The target is an acyl carrier protein from Limisphaerales: MAHMVDTEKIKALLWSAVDELNLQLRRDQRLAKSPEERLTGEGGRLDSLGLINLLVLTEQRIEAEFGCSVMLADDRAMAADTNPFATLGTLTEHIRKTLEQKLS

The starting binder is a 119-residue nanobody: QVKLQESGGGLVQPGGSLRLSCASSVPTSKIYFMGWYRQAPGKQRELVAGIFMFVMTEYADSVKGRFTISRDDAKNTVFLQMNSLTTEDTAVYYCNAIKSMLRRAQEYWGQGTQVTVSS

This is the structural model for those sequences.
């Protein structure tokens, strides 16, 4: 079954995961729901535990919505020319690419 | 439960090298993050180097160019190669792993291995 995965649906799933992560954070540590919000690298707001918590929450939502298990930090992520975990925007595109490959 | 066993620490002269090893009781291919932290007397524990799912690495600024983290999934082991050591690198070095669990990530720590850089 071929799927065209809607970026807006992916953003909705990711924003929901951000909302849950933010419930665990003080107000001054919370992530803004913006494609430009930096996660890792220069100016990034998350340490390694924070990033992995976000990825796990997102993977859970993907499984619930699409019925498949994905690992967002896999060999493809590691081979990328740019850091797919740099911002919420780059993470959104990484999720989309991962799902399109998984569902195709 | 993930168990982490560090080895390779010891006493070394300034400018010397050491290689730390951290063996994992579970396949390292199933661990999202493995890394090394260090804690010197009177200081807070700080990240030294980390490796995220094989190849995405991060380093503390103070060790960039001198330390290299690597991973061997056939041995379920993460290594820290430490070159050009200075007395400022003296600390207990701890292996850290983060594995996914239902609804949360779980953090695991080794017992630590002492690295002492002294002339």
């Amino acid at each position: 079954m071929a799927h065209m995965v809607d970026t807006e649906k992916i953003k909705a799933l990711l924003w929901s995961a951000v909302d849950e992560l933010n419930l665990q954070l003080r107000r001054d540590q919370r992530l803004a729901k913006s494609p430009e919000e930096r996660l890792t690298g220069e100016g990034g707001r998350l340490d390694s535990l924070g990033l992995i918590n976000l990825l796990v929450l997102t993977e859970q939502r993907i499984e619930a919505e699409f019925g498949c298990s994905v690992m967002l930090a896999d060999d493809r992520a590691m081979a990328a020319d740019t850091n797919p975990f740099a911002t919420l925007g780059t993470l959104t595109e990484h999720i989309r690419k991962t799902l399109e490959q998984k569902l195709s | 439960q993930v168990k982490l066993q560090e080895s390779g620490g010891g006493l070394v002269q300034p400018g010397g090298s050491l290689r730390l090893s951290c063996a994992s009781s579970v396949p390292t291919s199933k661990i999202y993050f493995m890394g090394w932290y260090r804690q010197a007397p009177g200081k807070q524990r700080e990240l030294v180097a980390g490796i995220f799912m094989f190849v995405m690495t991060e380093y503390a600024d103070s060790v960039k160019g001198r330390f290299t983290i690597s991973r061997d999934d056939a041995k379920n082991t993460v290594f820290l190669q430490m070159n050009s050591l200075t007395t400022e690198d003296t600390a207990v070095y701890y292996c850290n792993a983060i594995k996914s669990m239902l609804r949360r990530a779980q953090e695991y720590w080794g017992q630590g291995t002492q690295v002492t850089v002294s002339s």

The site combines a helical stretch of the target, including S48, L49, L51, I52 and V56, with a loop region bearing A73, D75, M78 and F85. Initially, binder Y32 and F52 span both parts, F33, E58 and I98 meet the helix, and CDR2 residues 53 to 56 lie against the loop. Numbering is sequential along each chain and follows no antibody scheme.

All structures and binding outcomes here come from prediction, not measurement. Each candidate is made from the best design so far, called the parent.

## Candidate 1

As long as M to V at position 56 and S to D at position 100 are included, the binder is predicted to underperform the parent. Binder M56 rests against target M78 and F85, which a shorter valine may not reach, while S100 only grazes target V56. The new complex cannot be modelled reliably, so this explanation is tentative.

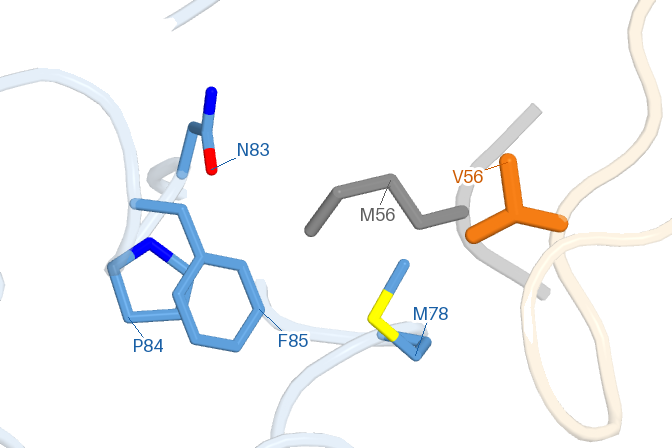
M to V at position 56 near target M78, N83 and F85, with the old side chain gray, the new one orange and target residues blue. Dashes in these pictures mark polar contacts in a single prediction; the description keeps to bonds found in a majority of the models.

## Candidate 2

Our model estimates that Y to Q at position 32 and M to V at position 53 greatly boost binding. Binder Y32 contacts target I52, V56 and M71 and hydrogen-bonds to E59, whereas Q32 lies against I52 and A73. Position 53 moves from target M71 and A73 to D74 and R76.

The binder shifts, bringing its F54 onto target F85, its I98 onto S48 and its framework D73 into a salt bridge with R76. Binder F33 loses target I52, and E58 loses its hydrogen bond to S48. The two smaller side chains may permit a better overall seating, though neither can be credited alone. This candidate becomes the parent.

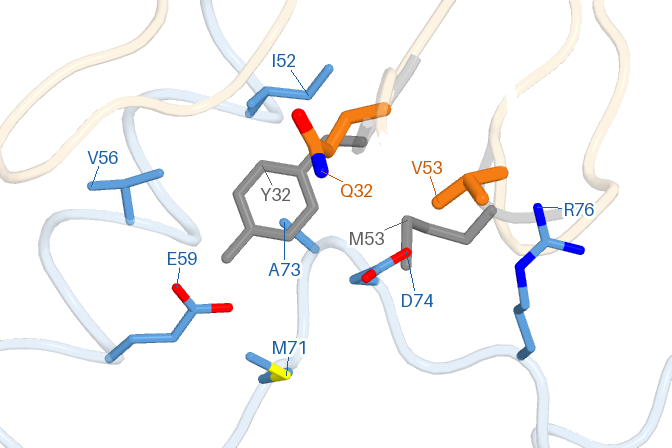
Y to Q at position 32 and M to V at position 53, with target I52, E59, M71, A73, D74 and R76.

## Candidate 3

M to Y at position 56 and M to V at position 101 may render the binder less potent than the parent in predicted binding. Binder M56 now sits against target T40, but the more rigid tyrosine only skims T40, G41 and N83. V101 loses a marginal contact with target V56. In CDR3, binder R103 gains bonds to target Q60 and E63, which apparently fail to offset losses that include the backbone hydrogen bonds from L102 to target Q60 and from A105 to N53.

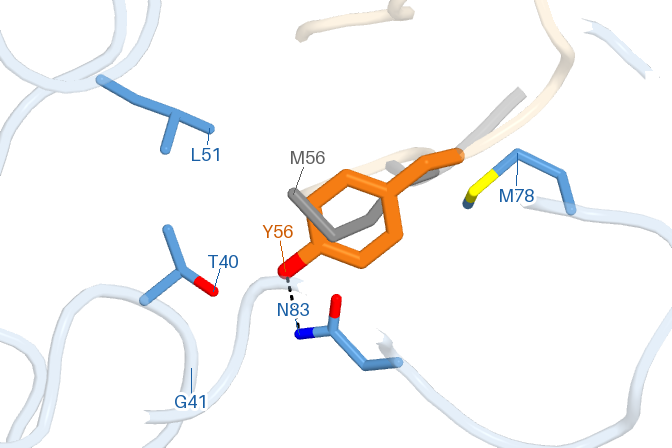
M to Y at position 56, with target T40, G41 and N83.

## Candidate 4

Relative to the parent, F to R at position 33 and R to E at position 104 make the modelled interaction much weaker. Binder F33 contacts target S48, while R33 hydrogen-bonds to it and also reaches L49 and I52. Position 104 stays peripheral despite its reversed charge. The binder docks differently, and the added local contacts do not explain the decline.

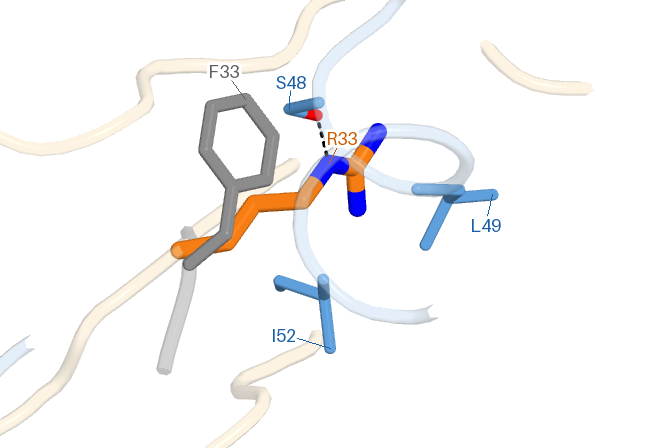
F to R at position 33, with target S48, L49 and I52.

## Candidate 5

With K to S at position 30, F to L at position 52 and V to L at position 53, predicted affinity will probably stay put. Neither residue at position 30 engages the target steadily. L52 preserves the contacts with target S48, L51 and I52, suggesting that an aliphatic group can stand in for the ring in this setting. L53 trades target D74 and R76 for A73 and F85, while binder F54 moves from F85 to D74 and R76. This exchange may roughly balance, although the salt bridge to target R76 is lost. The parent is retained.

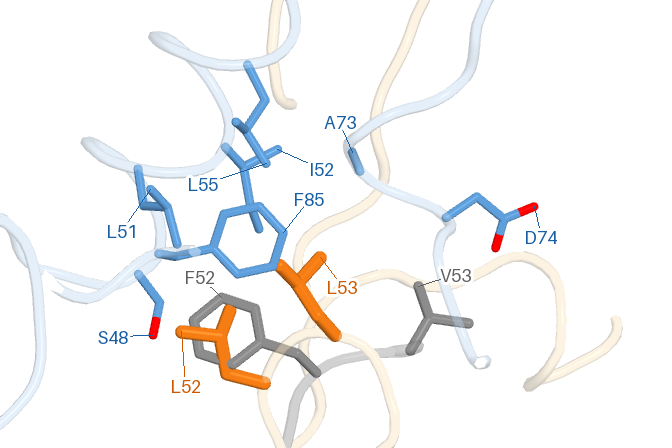
V to L at position 53 and F to L at position 52, with target L51, I52, A73 and F85.

## Candidate 6

As long as it carries F to A at position 33, V to L at position 53 and F to G at position 54, the binder is expected to fall far short of the parent. No dependable placement emerges. Removing both rings plausibly strips away the packing of binder F33 against target S48 and of F54 against the nonpolar A73, M78 and F85.

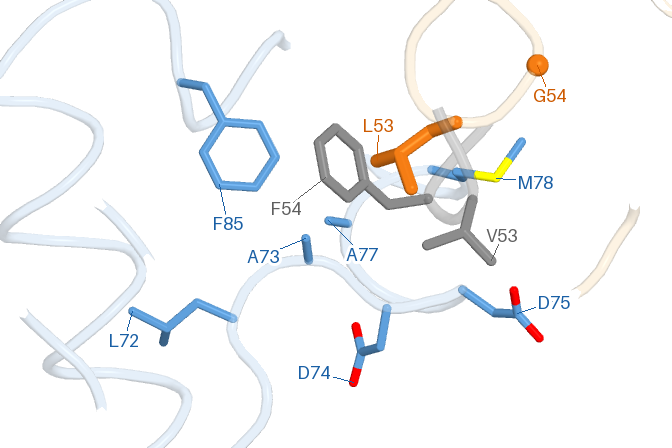
V to L at position 53 and F to G at position 54, with target A73, D74, M78 and F85.

## Candidate 7

Our model estimates that V to I at position 53 and R to N at position 104 sharply diminish binding. In the parent, V53 fits against target D74 and R76, and R104 merely brushes target N53 and V56. Extra branched bulk or the lost positive charge could matter, but the new structure is too uncertain to tell.

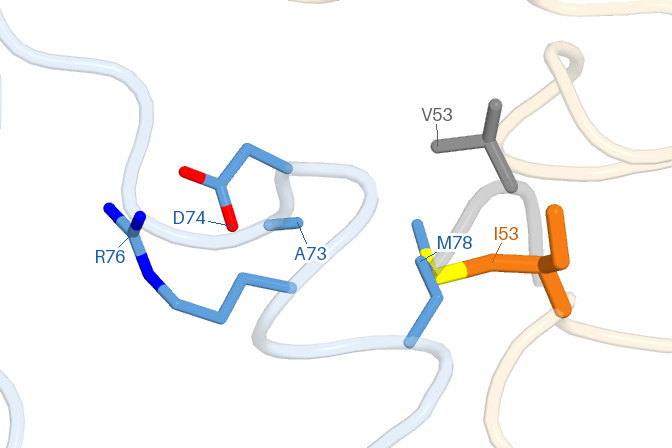
V to I at position 53, with target A73, D74, R76 and M78.

## Candidate 8

F to S at position 52, I to V at position 98 and L to I at position 102 may leave predicted binding far weaker than the parent's. The binder cannot be placed with confidence. A small polar serine is unlikely to replace the packing of F52 against target S48, L51 and I52. However, binder I98 also contacts this helix and the L102 backbone bonds to target Q60, so the cause is not isolated.

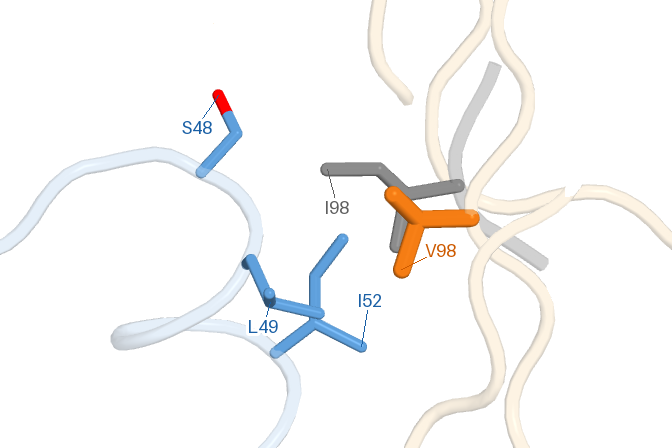
I to V at position 98, with target S48, L49 and I52.

## Candidate 9

Relative to the parent, S to D at position 29 and F to I at position 33 make the computed interaction much weaker. Position 29 remains at the fringe of the target loop, and I33 adds target I52 to its S48 contact. The binder shifts, however, and its Q32 and F52 both lose I52. A new salt bridge from binder K30 to target D75 seems poor compensation for that packing.

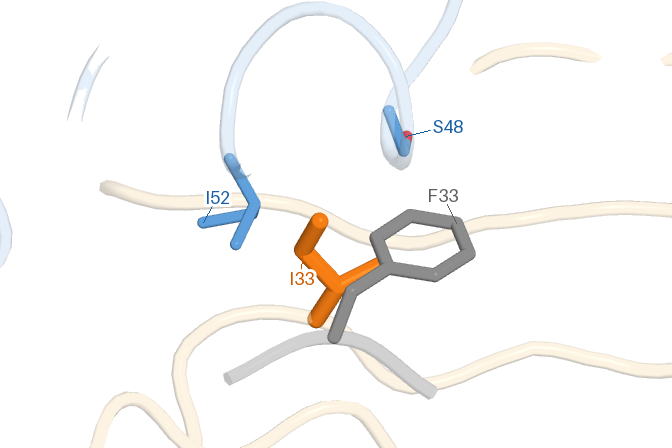
F to I at position 33, with target S48 and I52.

## Candidate 10

With Q to A at position 32 and A to V at position 105, predicted affinity will probably decrease. A32 keeps target I52 but no longer reaches A73. V105 spreads over target L49, I52, N53 and V56, yet lacks the backbone hydrogen bond that A105 makes to N53. Either loss could outweigh the broader packing.

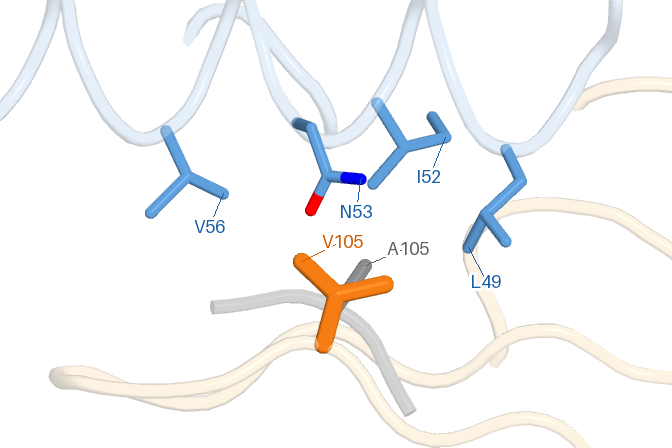
A to V at position 105, with target L49, I52, N53 and V56.

## Candidate 11

As long as Q to M at position 32 and F to I at position 33 are present, the binder is predicted to trail the parent by a wide margin. The parent's Q32 links target I52 and A73, with F33 alongside on S48. Losing both the polar amide and the flat ring may unsettle CDR1, but there is no trustworthy structure to confirm this.

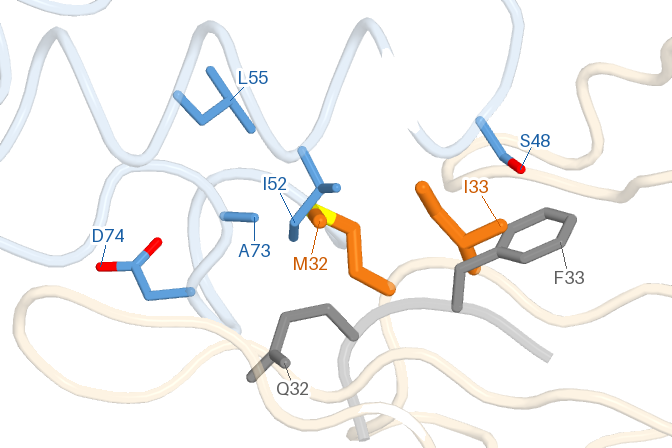
Q to M at position 32 and F to I at position 33, with target S48, I52 and A73.

## Candidate 12

Our model estimates that Q to L at position 32 and F to L at position 54 greatly diminish binding. L32 retains target I52 and A73, but L54 only grazes M78, where F54 covers A73, M78 and F85. The binder shifts, its V53 leaves target D74 and R76, and the salt bridge to R76 breaks. Leucine may lack the reach and flat surface that this patch needs.

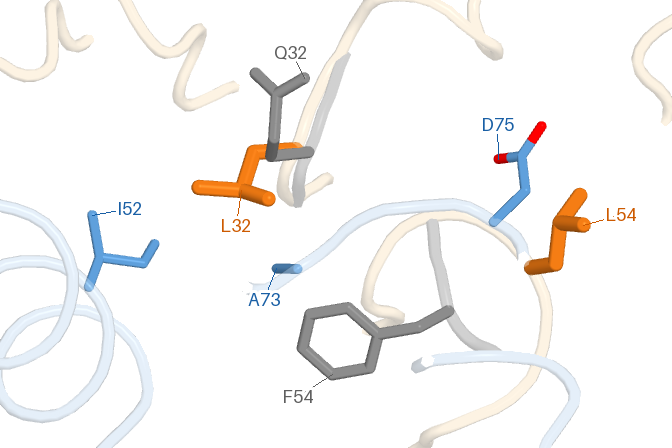
F to L at position 54 and Q to L at position 32, with target I52, A73 and D75 and the old binder superposed on the new placement.

## Candidate 13

M to E at position 56 and I to L at position 98 may render the binder less potent than the parent in modelled binding. The charged E56 loses target T40 and finds no stable partner. L98 keeps target I52 but gives up S48 and L49, suggesting that branching close to the backbone suits this spot. The binder also shifts, drawing its Q32 away from target I52.

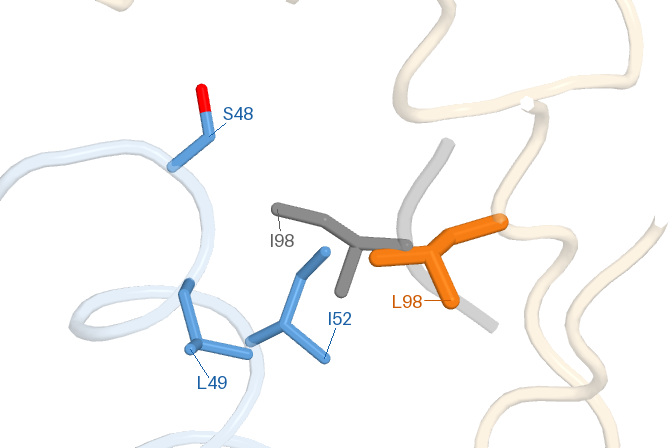
I to L at position 98, with target S48, L49 and I52.

## Candidate 14

Relative to the parent, Q to K at position 32, F to G at position 54 and R to L at position 104 make the predicted interaction far weaker. K32 holds target I52 but not A73, and G54, lacking a side chain, leaves A73, M78 and F85. Binder V53 also loses target D74 and R76. New contacts from L104 to target Q24 and from M56 to F85 appear insufficient to replace this hold on the loop.

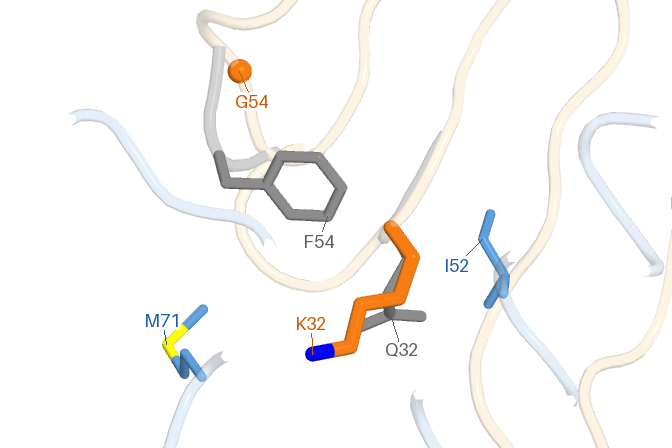
F to G at position 54 and Q to K at position 32, with target I52 and M71 and the old binder superposed on the new placement.

## Candidate 15

With V to G at position 55 and I to V at position 98, predicted affinity will probably increase. Position 55 has no lasting target contact before or after, and V98 keeps target S48, L49 and I52. Binder A105 gains packing against target N53 and E107 against L49, while V53 loses R76. The smaller valine may let CDR3 settle closer, or glycine may relax the CDR2 turn. Both substitutions pass into the new parent.

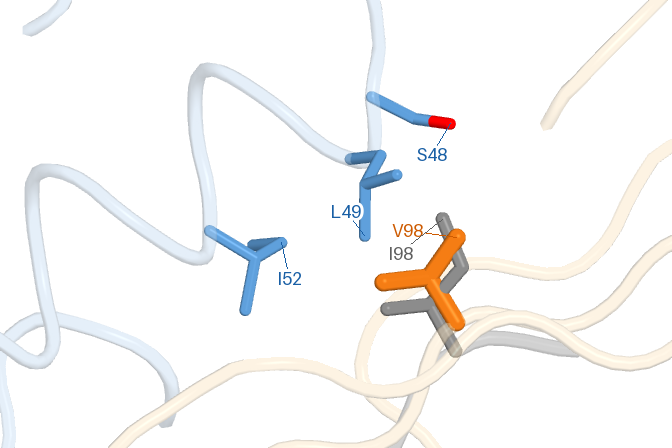
I to V at position 98, with target S48, L49 and I52.

## Candidate 16

As long as F to L at position 52 and V to W at position 98 are included, the binder is expected to fall well below the parent. Both original residues lie against target S48 and I52, and the altered complex has no reliable geometry. Since L52 is tolerated in candidate 5, crowding by the bulky tryptophan is the likelier cause.

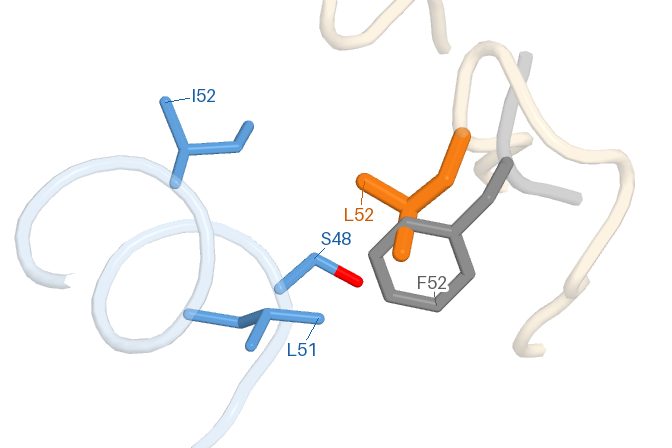
F to L at position 52, with target S48, L51 and I52.

## Candidate 17

Our model estimates that F to Y at position 52, G to P at position 55 and L to Y at position 102 boost binding. Y52 preserves the contacts with target S48, L51 and I52. Unlike glycine, P55 meets target M78 and A80, and neighbouring binder F54 gains contact with I52 and A73. Y102 only brushes target Q60, losing the backbone hydrogen bond. Proline may stiffen CDR2 while adding nonpolar surface, although its effect is not isolated. All three substitutions are carried forward.

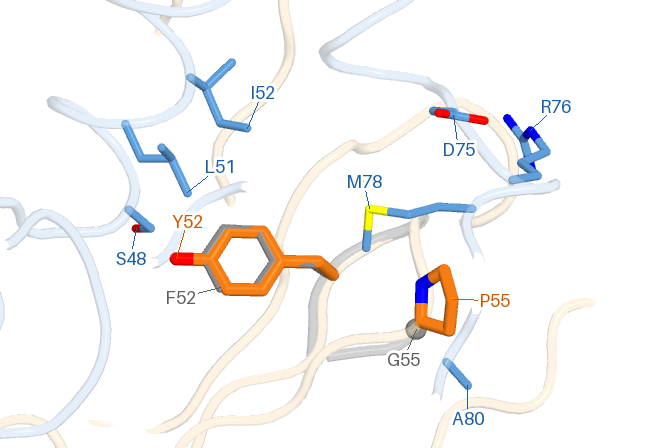
F to Y at position 52 and G to P at position 55, with target S48, L51, I52, M78 and A80.

## Candidate 18

F to T at position 54, N to D at position 96 and V to W at position 98 may leave computed binding far weaker than the parent's. No credible arrangement is found. Threonine probably cannot span target I52, A73, M78 and F85 as F54 does, and tryptophan may again crowd the helix. D96 adds a charge where asparagine only skims target S48.

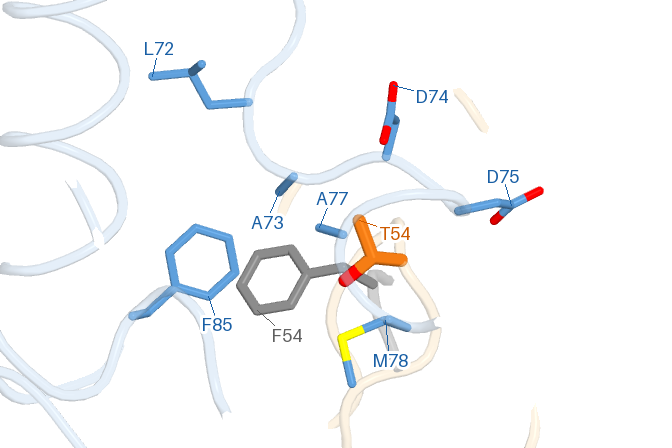
F to T at position 54, with target A73, M78 and F85.

## Candidate 19

Relative to the parent, P to L at position 55 and A to Q at position 105 make the predicted interaction much weaker. Leucine removes the rigid ring that meets target M78 and A80. Glutamine may be too large where binder A105 nestles against target I52 and N53 and bonds to N53 through its backbone. Both readings rest on the parent, because the new placement is unresolved.

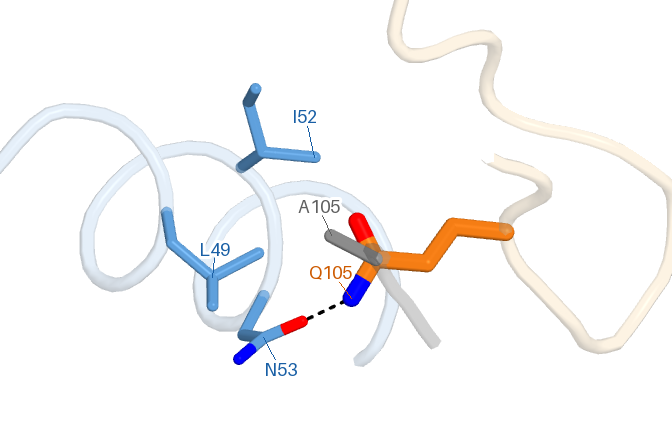
A to Q at position 105, with target L49, I52 and N53.

## Final design and target preferences

The best design is candidate 17, which is predicted to bind far better than the starting nanobody: QVKLQESGGGLVQPGGSLRLSCASSVPTSKIQFMGWYRQAPGKQRELVAGIYVFPMTEYADSVKGRFTISRDDAKNTVFLQMNSLTTEDTAVYYCNAVKSMYRRAQEYWGQGTQVTVSS

It differs from the start by Q32, Y52, V53, P55, V98 and Y102.

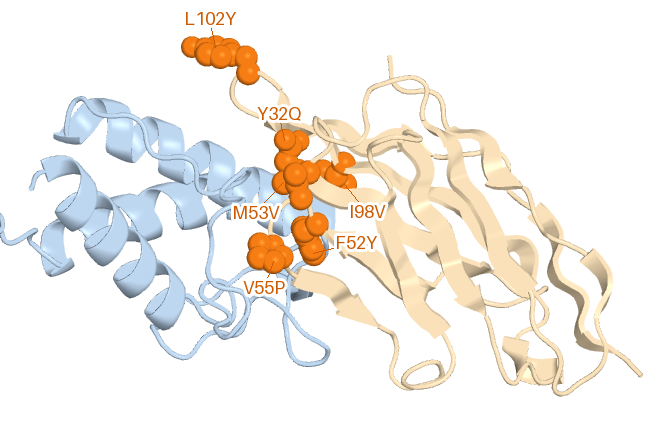
The final complex, with the target pale blue, the binder pale orange and the side chains that differ from the start as orange spheres.

The predictions favor a binder that holds the target helix around I52 and the loop around A73, M78 and F85 at once. On the helix, binder position 52 suits a large, mostly nonpolar side chain such as tyrosine or phenylalanine, with leucine tolerated in one combination. Position 98 suits valine or isoleucine, F33 covers target S48, and a small A105 accompanies a backbone hydrogen bond to target N53.

Toward the loop, the favored arrangement has binder Q32 bridging target I52 and A73 and hydrogen-bonding to D74, with a compact V53 beside D74 and R76. Binder F54 supplies an aromatic ring for the nonpolar patch, P55 extends the packing to target A80, and a flexible M56 reaches target T40.

The predictions disfavor candidates that remove the rings at positions 33 or 54, put serine at 52 or tryptophan at 98, enlarge residue 105, or replace Q32 or M56. They also caution against gaining a salt bridge or hydrogen bond at the cost of packing around target I52. Because every candidate combines substitutions, these preferences for individual positions remain inferences.